User: The target is the ricin B-type lectin domain of putative polypeptide N-acetylgalactosaminyltransferase 10 from Drosophila melanogaster.

Target sequence: FSGVIESVAFPGFCVDSLNCRHTKPVVLARCTGHNSMPGEHQNWSLTQDHEIQLTNSKDDCLEAQGLRSKSVWLFRCHKNGGNQYWYYNHRHRWIQQGQIWVWCLEAQLASGHKVGKVLANKICDKNQLEQQWKVG

Starting antibody Fv, with heavy (HC) and light (LC) chains each numbered sequentially: VH: QVQLVQSGAEVKKPGASVKVSCKASGYTFTYGLINWMRQAPGQGLEWMGWINPYNGETTYADKFQGRVTFTLDTSISTAYMELSRLRSDDTAVYYCARVGKKPSGFAYWGQGTLVTVSS VL: DVVMTQSPLSLPVTLGQPASISCRSSQSLLIDDDKYPLHWYLQKPGQSPQLLIYLASNRASGVPDRFSGSGSGTDFTLKISRVEAEDVGVYYCMQDLYLPFTFGQGTKLEIK

Here is the predicted structure of the unmutated complex.
């Protein structure tokens, strides 16, 4: 896919790279695009090599590694799969970490907050709406 | 070229502990999980768990919970498996393994470490 | 736990003849679009396991095209179109969709 990664549990909130900062967590933030284009920090591409890259910066990959925080980070694409390998499961609308198929990307947003978290090491659960994503 | 090289064979008495090493080379150690399996003589393969070299998080199969510990020394790109309170039925070849570039099951295996537990 | 059941457990084969190994999971391994986290390994005598087939049907790098994998849902098959002497060993299926990861019991392939 190419476009936004929008939370099903929190409509209108998208995965956001902030200022494309490496080794900083991506966040869940209000979707900023207009009818024809996502905001530039929220525009992602799932590649044929199963990397999720910023569409306007093909060396910036989602990476499942966080220091004890279970975070999903932006890092240079190392082309070695592993912690940068992602699979979109359209049946469940999961984004799975492919070295560990049981791990799903999960949105967390506290009531009334404008910025949430995106976590990558949560066990996939078909009853967990926070693990469902609309892509594209 | 990705390689996983394990420590040598060990002979232990019941009740002792053993620590097997798995040194990774040919890739940045933090890029993927290190999985551990074992295989008793003449038996099949059994998954024991994994460790995430990036953050040290572990997952153990229930069967080994409480007796196995996975640790790291990231300065030398090495993972360790320690099994305590050894019994004779812990006699096995122990393997470390990692998935390939694409989710391909375990594309890279260590050579195995025979641990023999005998009185 | 997901139980992986292989059959046969012992498979004597004449050189040059086909061989077929079955693996059945106790739960469906479907994740999406005919993708199944079901993998096949060969362990040759005295060696570590080596990956043959990943995601049910994809040959690993360097694996001869006489090996093929197929299946869906709970039922999977590894086929060897013409067995060679170097194919001797124990074949395992494994699933990595559900924790704990589990292997089949193994199928020992021998030359008659």
């Amino acid at each position: 896919f190419s476009g936004v990664i929008e939370s099903v549990a929190f409509p209108g909130f998208c995965v956001d790279s902030l200022n494309c900062r490496h080794t900083k967590p991506v966040v869940l933030a209000r979707c900023t695009g207009h009818n024809s284009m996502p905001g530039e920090h929220q525009n992602w591409s799932l590649t044929q090599d199963h990397e999720i890259q910023l569409t306007n910066s093909k060396d910036d990959c989602l990476e499942a590694q966080g220091l004890r925080s279970k975070s999903v980070w932006l890092f240079r694409c190392h082309k070695n799969g592993g912690n940068q390998y992602w699979y979109y499961n359209h049946r469940h609308r999961w984004i799975q970490q492919g070295q560990i198929w049981v791990w799903c990307l999960e949105a967390q947003l506290a009531s009334g907050h404008k910025v949430g978290k995106v976590l990558a090491n949560k066990i996939c659960d078909k009853n967990q709406l926070e693990q469902q994503w609309k892509v594209g | 070229q990705v390689q996983l090289v394990q420590s040598g064979a060990e002979v232990k008495k019941p009740g002792a502990s053993v620590k097997v090493s798995c040194k990774a080379s040919g890739y940045t150690f933090t890029y993927g999980l290190i999985n551990w399996m074992r295989q008793a003589p003449g038996q099949g393969l059994e998954w024991m768990g994994w460790i995430n070299p990036y953050n040290g998080e572990t997952t153990y199969a229930d069967k080994f919970q409480g007796r196995v510990t996975f640790t790291l020394d990231t300065s030398i790109s090495t993972a360790y498996m320690e099994l305590s309170r050894l019994r004779s039925d812990d006699t096995a070849v122990y393997y470390c393994a990692r998935v390939g570039k694409k989710p391909s099951g375990f594309a890279y295996w260590g050579q195995g470490t025979l641990v023999t537990v005998s009185s | 736990d997901v139980v992986m059941t292989q059959s046969p457990l012992s498979l004597p084969v004449t050189l040059g003849q086909p061989a077929s190994i079955s693996c059945r999971s106790s739960q469906s391994l479907l994740i999406d679009d005919d993708k199944y986290p079901l993998h096949w390994y060969l362990q040759k005598p005295g060696q570590s396991p080596q990956l043959l087939i990943y995601l049910a049907s994809n040959r690993a790098s360097g694996v001869p095209d006489r090996f093929s994998g197929s299946g869906s849902g709970t039922d999977f098959t590894l086929k060897i179109s013409r067995v060679e002497a170097e194919d001797v060993g124990v074949y395992y299926c494994m699933q990595d969709l559900y924790l704990p990861f589990t292997f089949g019991q193994g199928t020992k392939l021998e030359i008659k």

Expert: Every structure and outcome here is predicted, and none comes from measurement.

User: For the first step, is LC D32->K/D33->Y likely to hurt the interaction with the target?

Expert: Yes, it is predicted to hurt, so the starting design remains the running best. In CDR-L1, LC D32 hydrogen-bonds to target Y87 and H90 and rests against target N89, while LC D33 has no lasting contact. The variant cannot be placed reliably on the target. Losing the aspartate's bonds is a plausible cause, but this step doesn't separate the two edits.

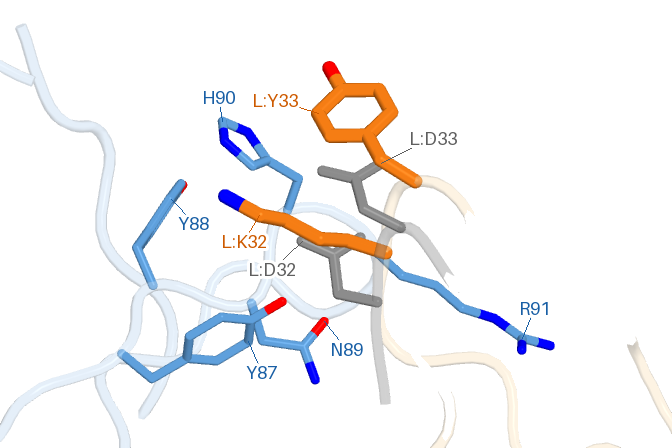
LC D32->K/D33->Y is shown with old side chains in gray, new ones in orange, and target Y87, Y88, N89, H90 and R91 in blue. Each close-up shows one of several predicted models, with close polar atoms joined by dashes; the text follows the consensus of the predictions, so the two can differ.

User: Is the LC I31->L variant worth synthesizing if my goal is tighter binding?

Expert: Yes, it is predicted to bind better and becomes the running best. Both side chains lie against target Y87 and W101, with a backbone hydrogen bond to target N89. Next door in CDR-L1, the LC L30 backbone gains a bond to target R91, while HC R98 loses its bond to the target N80 backbone. Leucine branches farther from the backbone than isoleucine, which may let the loop settle more comfortably.

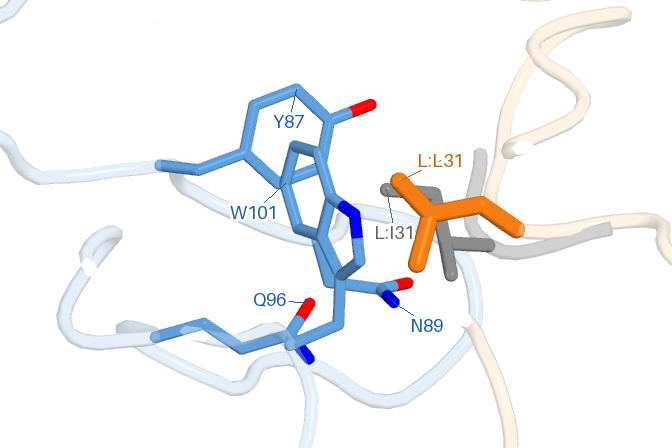
LC I31->L is shown with target Y87, N89, Q96 and W101.

User: Explain briefly how HC N55->D/LC L31->P changes binding.

Expert: It sharply erodes predicted binding, and neither edit is kept. HC N55, in CDR-H2, touches target G66 and hydrogen-bonds to its backbone, while LC L31 sits against target Y87 and W101. No dependable bound structure emerges for the variant. Aspartate lacks asparagine's hydrogen-bond donor, and proline removes a backbone NH and constrains the loop, so either edit could be responsible.

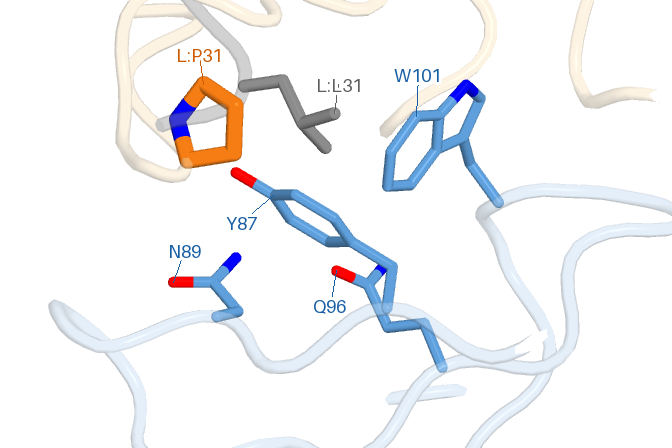
LC L31->P appears beside target Y87, N89, Q96 and W101.

User: Does the LC L31->G variant bind more tightly than the running best?

Expert: No, modelled binding is far weaker, so leucine stays. The variant's position on the target is uncertain, but glycine has no side chain to cover the rings of target Y87 and W101. It may also loosen the backbone that bonds to target N89.

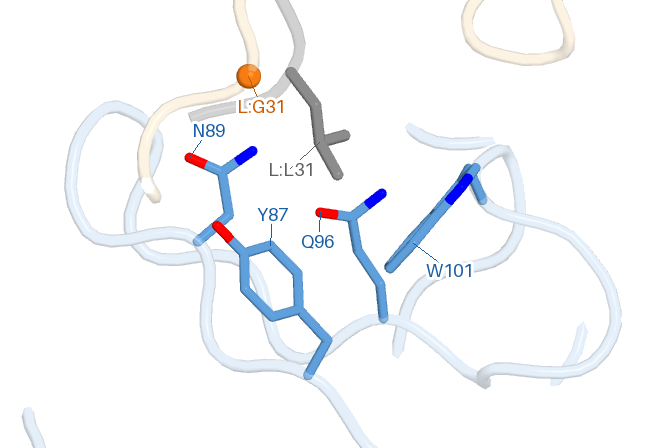
LC L31->G is drawn with target Y87, N89, Q96 and W101.

User: Does LC P37->L improve binding, or is it a liability?

Expert: It's a predicted liability and is dropped. This CDR-L1 proline rests against target W101, and the leucine variant has no trustworthy placement. Proline's compact ring may both fit the tryptophan and hold the loop in shape, which a larger, more flexible side chain would do less well.

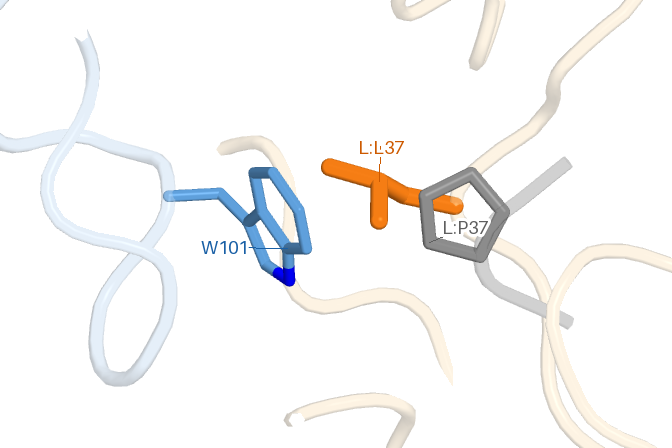
LC P37->L is shown beside target W101.

User: Could you tell me whether LC D32->Q is likely to hurt the interaction?

Expert: Yes, it is expected to hurt badly, so aspartate stays. In the running best, LC D32 hydrogen-bonds to target Y87 and to the backbone of target H90 and R91. The glutamine variant's contacts can't be assigned with confidence. A short carboxylate suits a row of backbone NH groups, and the longer, neutral glutamine probably matches them poorly.

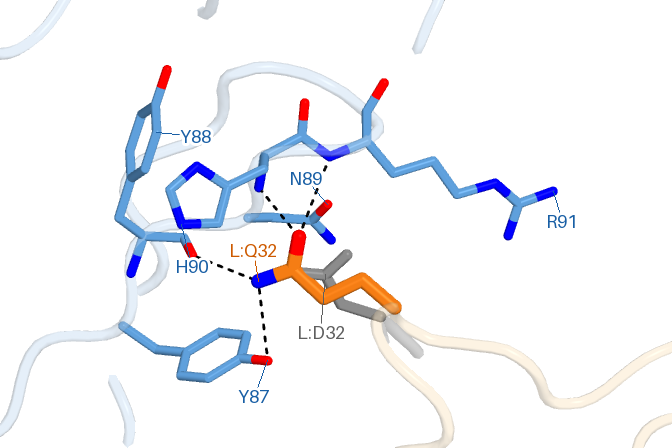
LC D32->Q appears with target Y87, Y88, N89, H90 and R91.

User: If I want tighter binding, is LC L31->S worth making?

Expert: No, it is predicted to bind much worse and is set aside. No reliable complex shows what replaces leucine's packing against target Y87 and W101. Serine is less flexible than glycine yet also fares badly, which suggests that these aromatic rings need a sizeable hydrophobic partner.

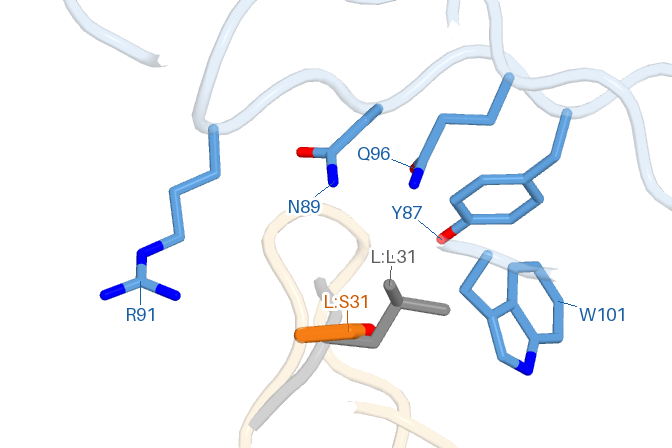
LC L31->S, laid onto the earlier design's pose, is shown with target Y87, N89, R91, Q96 and W101.

User: How does HC Y31->I change binding?

Expert: It leaves predicted binding about as is, so tyrosine is retained. Either residue at this CDR-H1 position contacts target H78 and makes a backbone-to-backbone hydrogen bond with target N83. Isoleucine adds contact with target N80, while HC Y54 loses touch with target G66. The aromatic ring seems dispensable here.

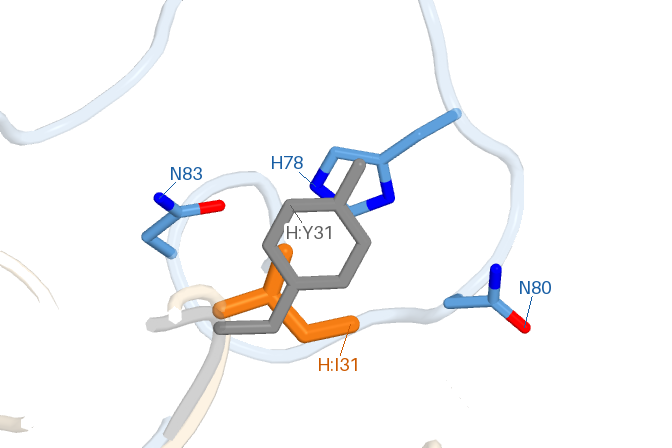
HC Y31->I is drawn with target H78, N80 and N83.

User: Does the HC L33->I variant hold the target more tightly than the running best?

Expert: No, computed binding is essentially unchanged, and the edit isn't carried forward. The CDR-H1 leucine sits against target I100 and W103. Isoleucine keeps those contacts and adds packing and a backbone hydrogen bond with target Q99. Either isomer appears to suit this hydrophobic patch, and the contacts don't explain why the additions bring no gain.

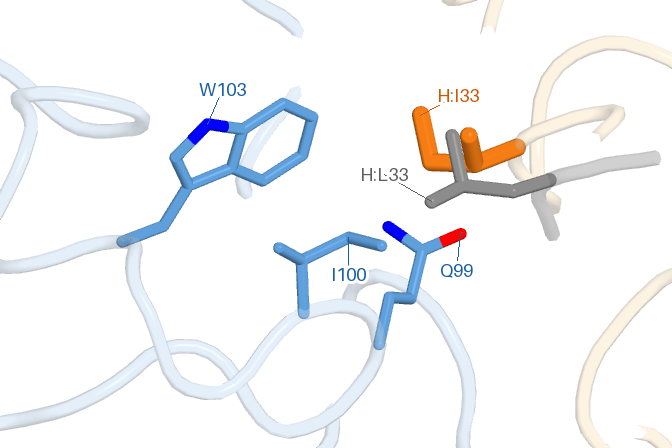
HC L33->I is shown with target Q99, I100 and W103.

User: Is HC Y31->F/LC F101->W an improvement or a liability?

Expert: It's a liability in the predictions, so both edits are dropped. HC F31 keeps tyrosine's contacts with target H78 and N83, and in CDR-L3, LC W101 meets target I100 as phenylalanine does.

The differences lie elsewhere. HC Y54 gains contact with target W73, but HC E57 loses its salt bridge to target K70, LC L30 its bond to target R91, and LC D32 its packing against target H90. The bulkier tryptophan might shift the binder slightly, though neither edit is tested alone.

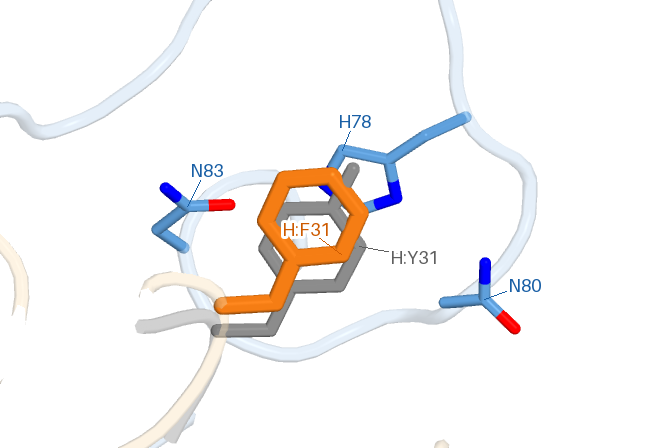
HC Y31->F appears beside target H78, N80 and N83.

User: Would HC L33->M/LC D32->N be likely to hurt the interaction?

Expert: Yes, the predicted loss is large, and the running best stands. The edits alter the leucine lying against target I100 and W103 and the aspartate bonded to target Y87, H90 and R91. How the variant would sit is unresolved. Asparagine keeps aspartate's size without its charge, so the result, like the glutamine one, fits a need for the carboxylate. Methionine may also contribute.

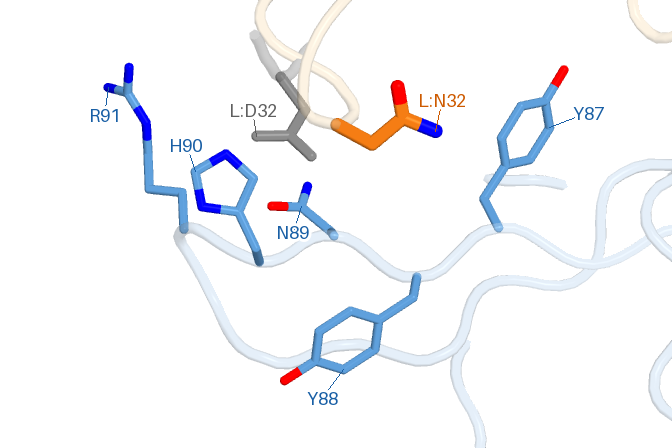
LC D32->N is drawn with target Y87, Y88, N89, H90 and R91.

User: Is LC L55->Y worth synthesizing for tighter binding?

Expert: Probably not; predicted binding looks unchanged, so leucine stays. This CDR-L2 leucine only grazes target W101, whereas tyrosine packs against it. LC K35 also reaches that tryptophan and HC E57 meets target L67, but the HC E57 salt bridge to target K70 and the HC Y54 contact with target G66 disappear. The gains and losses may cancel.

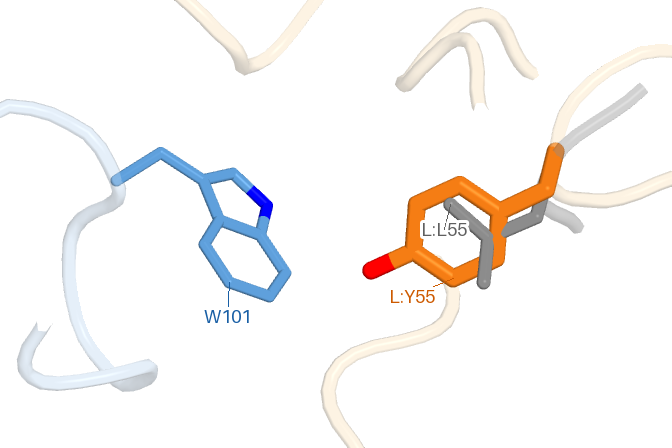
LC L55->Y is shown beside target W101.

User: Explain briefly what HC G32->Y does to binding.

Expert: It greatly boosts predicted binding and joins LC I31->L in the running best. The CDR-H1 glycine only brushes target Q99. Tyrosine lies against target G82 and hydrogen-bonds to the backbone of target N80 and G82. The HC Y31 backbone also gains a bond to target Q99, and HC S104 comes against target W101.

Having no side chain, target G82 leaves the loop's backbone accessible. Tyrosine probably suits this spot because its ring fills empty space while its hydroxyl can both donate and accept hydrogen bonds.

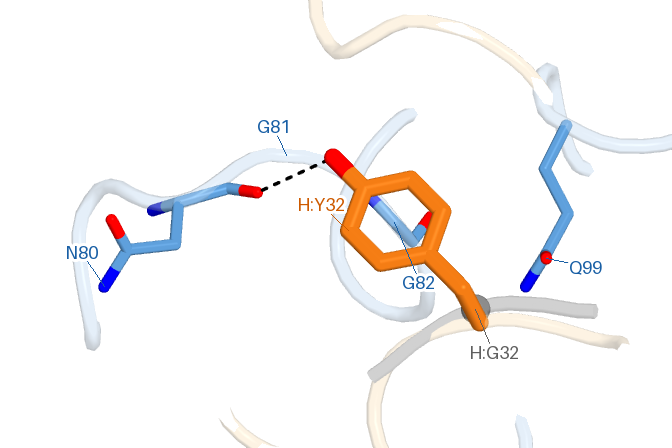
HC G32->Y appears with target N80, G81, G82 and Q99.

User: Does the HC K102->D variant bind more tightly than the running best?

Expert: No, modelled binding is about the same, and lysine is retained. This CDR-H3 lysine has no persistent target contact, and aspartate only skims target Y85. Reversing the charge probably matters little because neither side chain is much engaged.

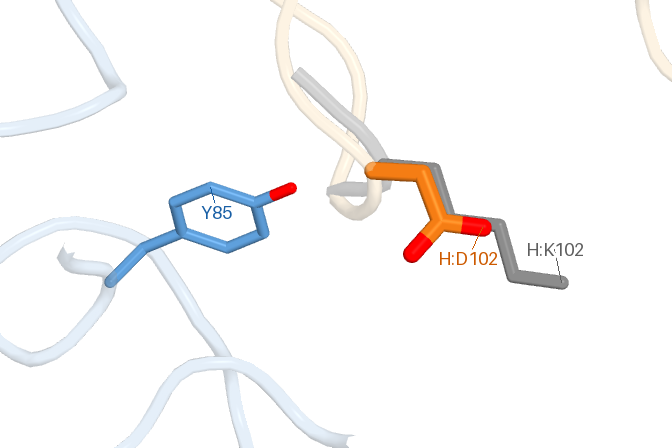
HC K102->D is drawn beside target Y85.

User: Does HC W50->L/N52->T improve binding, or is it a liability?

Expert: It improves predicted binding, and both CDR-H2 edits enter the running best. HC W50 packs against target I100 and W103, whereas leucine only grazes I100. HC N52 lightly touches target W103 and N121, and threonine keeps just the light touch on W103.

Elsewhere, HC L33 gains contact with target Q99, HC E57 trades its salt bridge to target K70 for packing against target L67, and HC Y31 loses its bond to target Q99. These contacts don't clearly explain the gain. Smaller side chains may let neighbouring loops settle, but neither edit can be credited alone.

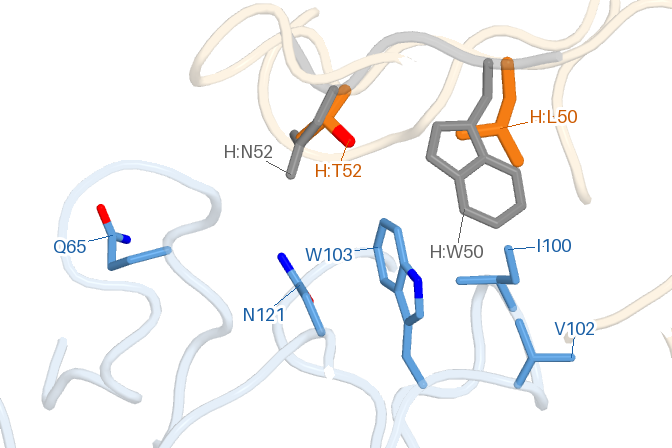
HC W50->L/N52->T is shown with target Q65, I100, V102, W103 and N121.

User: Which design ranks best overall?

Expert: The one carrying HC G32->Y/W50->L/N52->T and LC I31->L. It is predicted to bind far better than the start, with a confidently modelled interface.

Its sequence: VH: QVQLVQSGAEVKKPGASVKVSCKASGYTFTYYLINWMRQAPGQGLEWMGLITPYNGETTYADKFQGRVTFTLDTSISTAYMELSRLRSDDTAVYYCARVGKKPSGFAYWGQGTLVTVSS VL: DVVMTQSPLSLPVTLGQPASISCRSSQSLLLDDDKYPLHWYLQKPGQSPQLLIYLASNRASGVPDRFSGSGSGTDFTLKISRVEAEDVGVYYCMQDLYLPFTFGQGTKLEIK

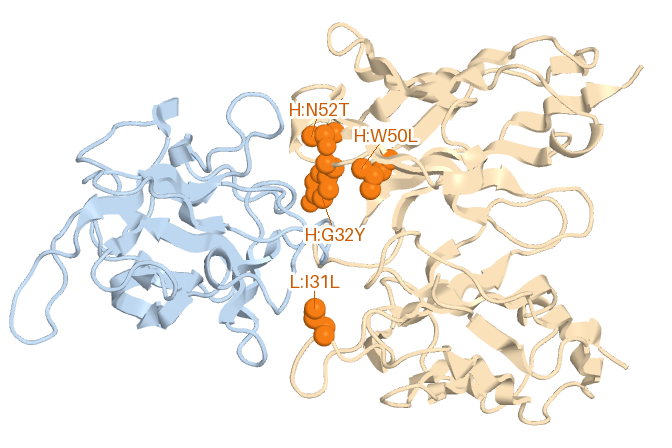
The whole final complex is shown with the target in pale blue, the binder in pale orange, and side chains that differ from the start as orange spheres.

User: What does this target want from a binder?

Expert: In CDR-L1, the predictions favor leucine at LC 31 against target Y87 and W101, aspartate at LC 32 for target Y87 and the backbone of target H90 and R91, and proline at LC 37 against target W101. In CDR-H1, they favor tyrosine at HC 32 for the backbone of target N80 and G82, and leucine or isoleucine at HC 33 for target I100 and W103. They also prefer leucine and threonine together at HC 50 and 52. HC P103 and S104 help surround target W101, though no step varies them.

The single edits at HC 31, HC 102 and LC 55 make little predicted difference, so added contact alone isn't enough. The predictions argue against glycine or serine at LC 31, glutamine at LC 32 and leucine at LC 37. Proline at LC 31, lysine or asparagine at LC 32 and tryptophan at LC 101 also look unfavorable, although each appears only alongside another edit.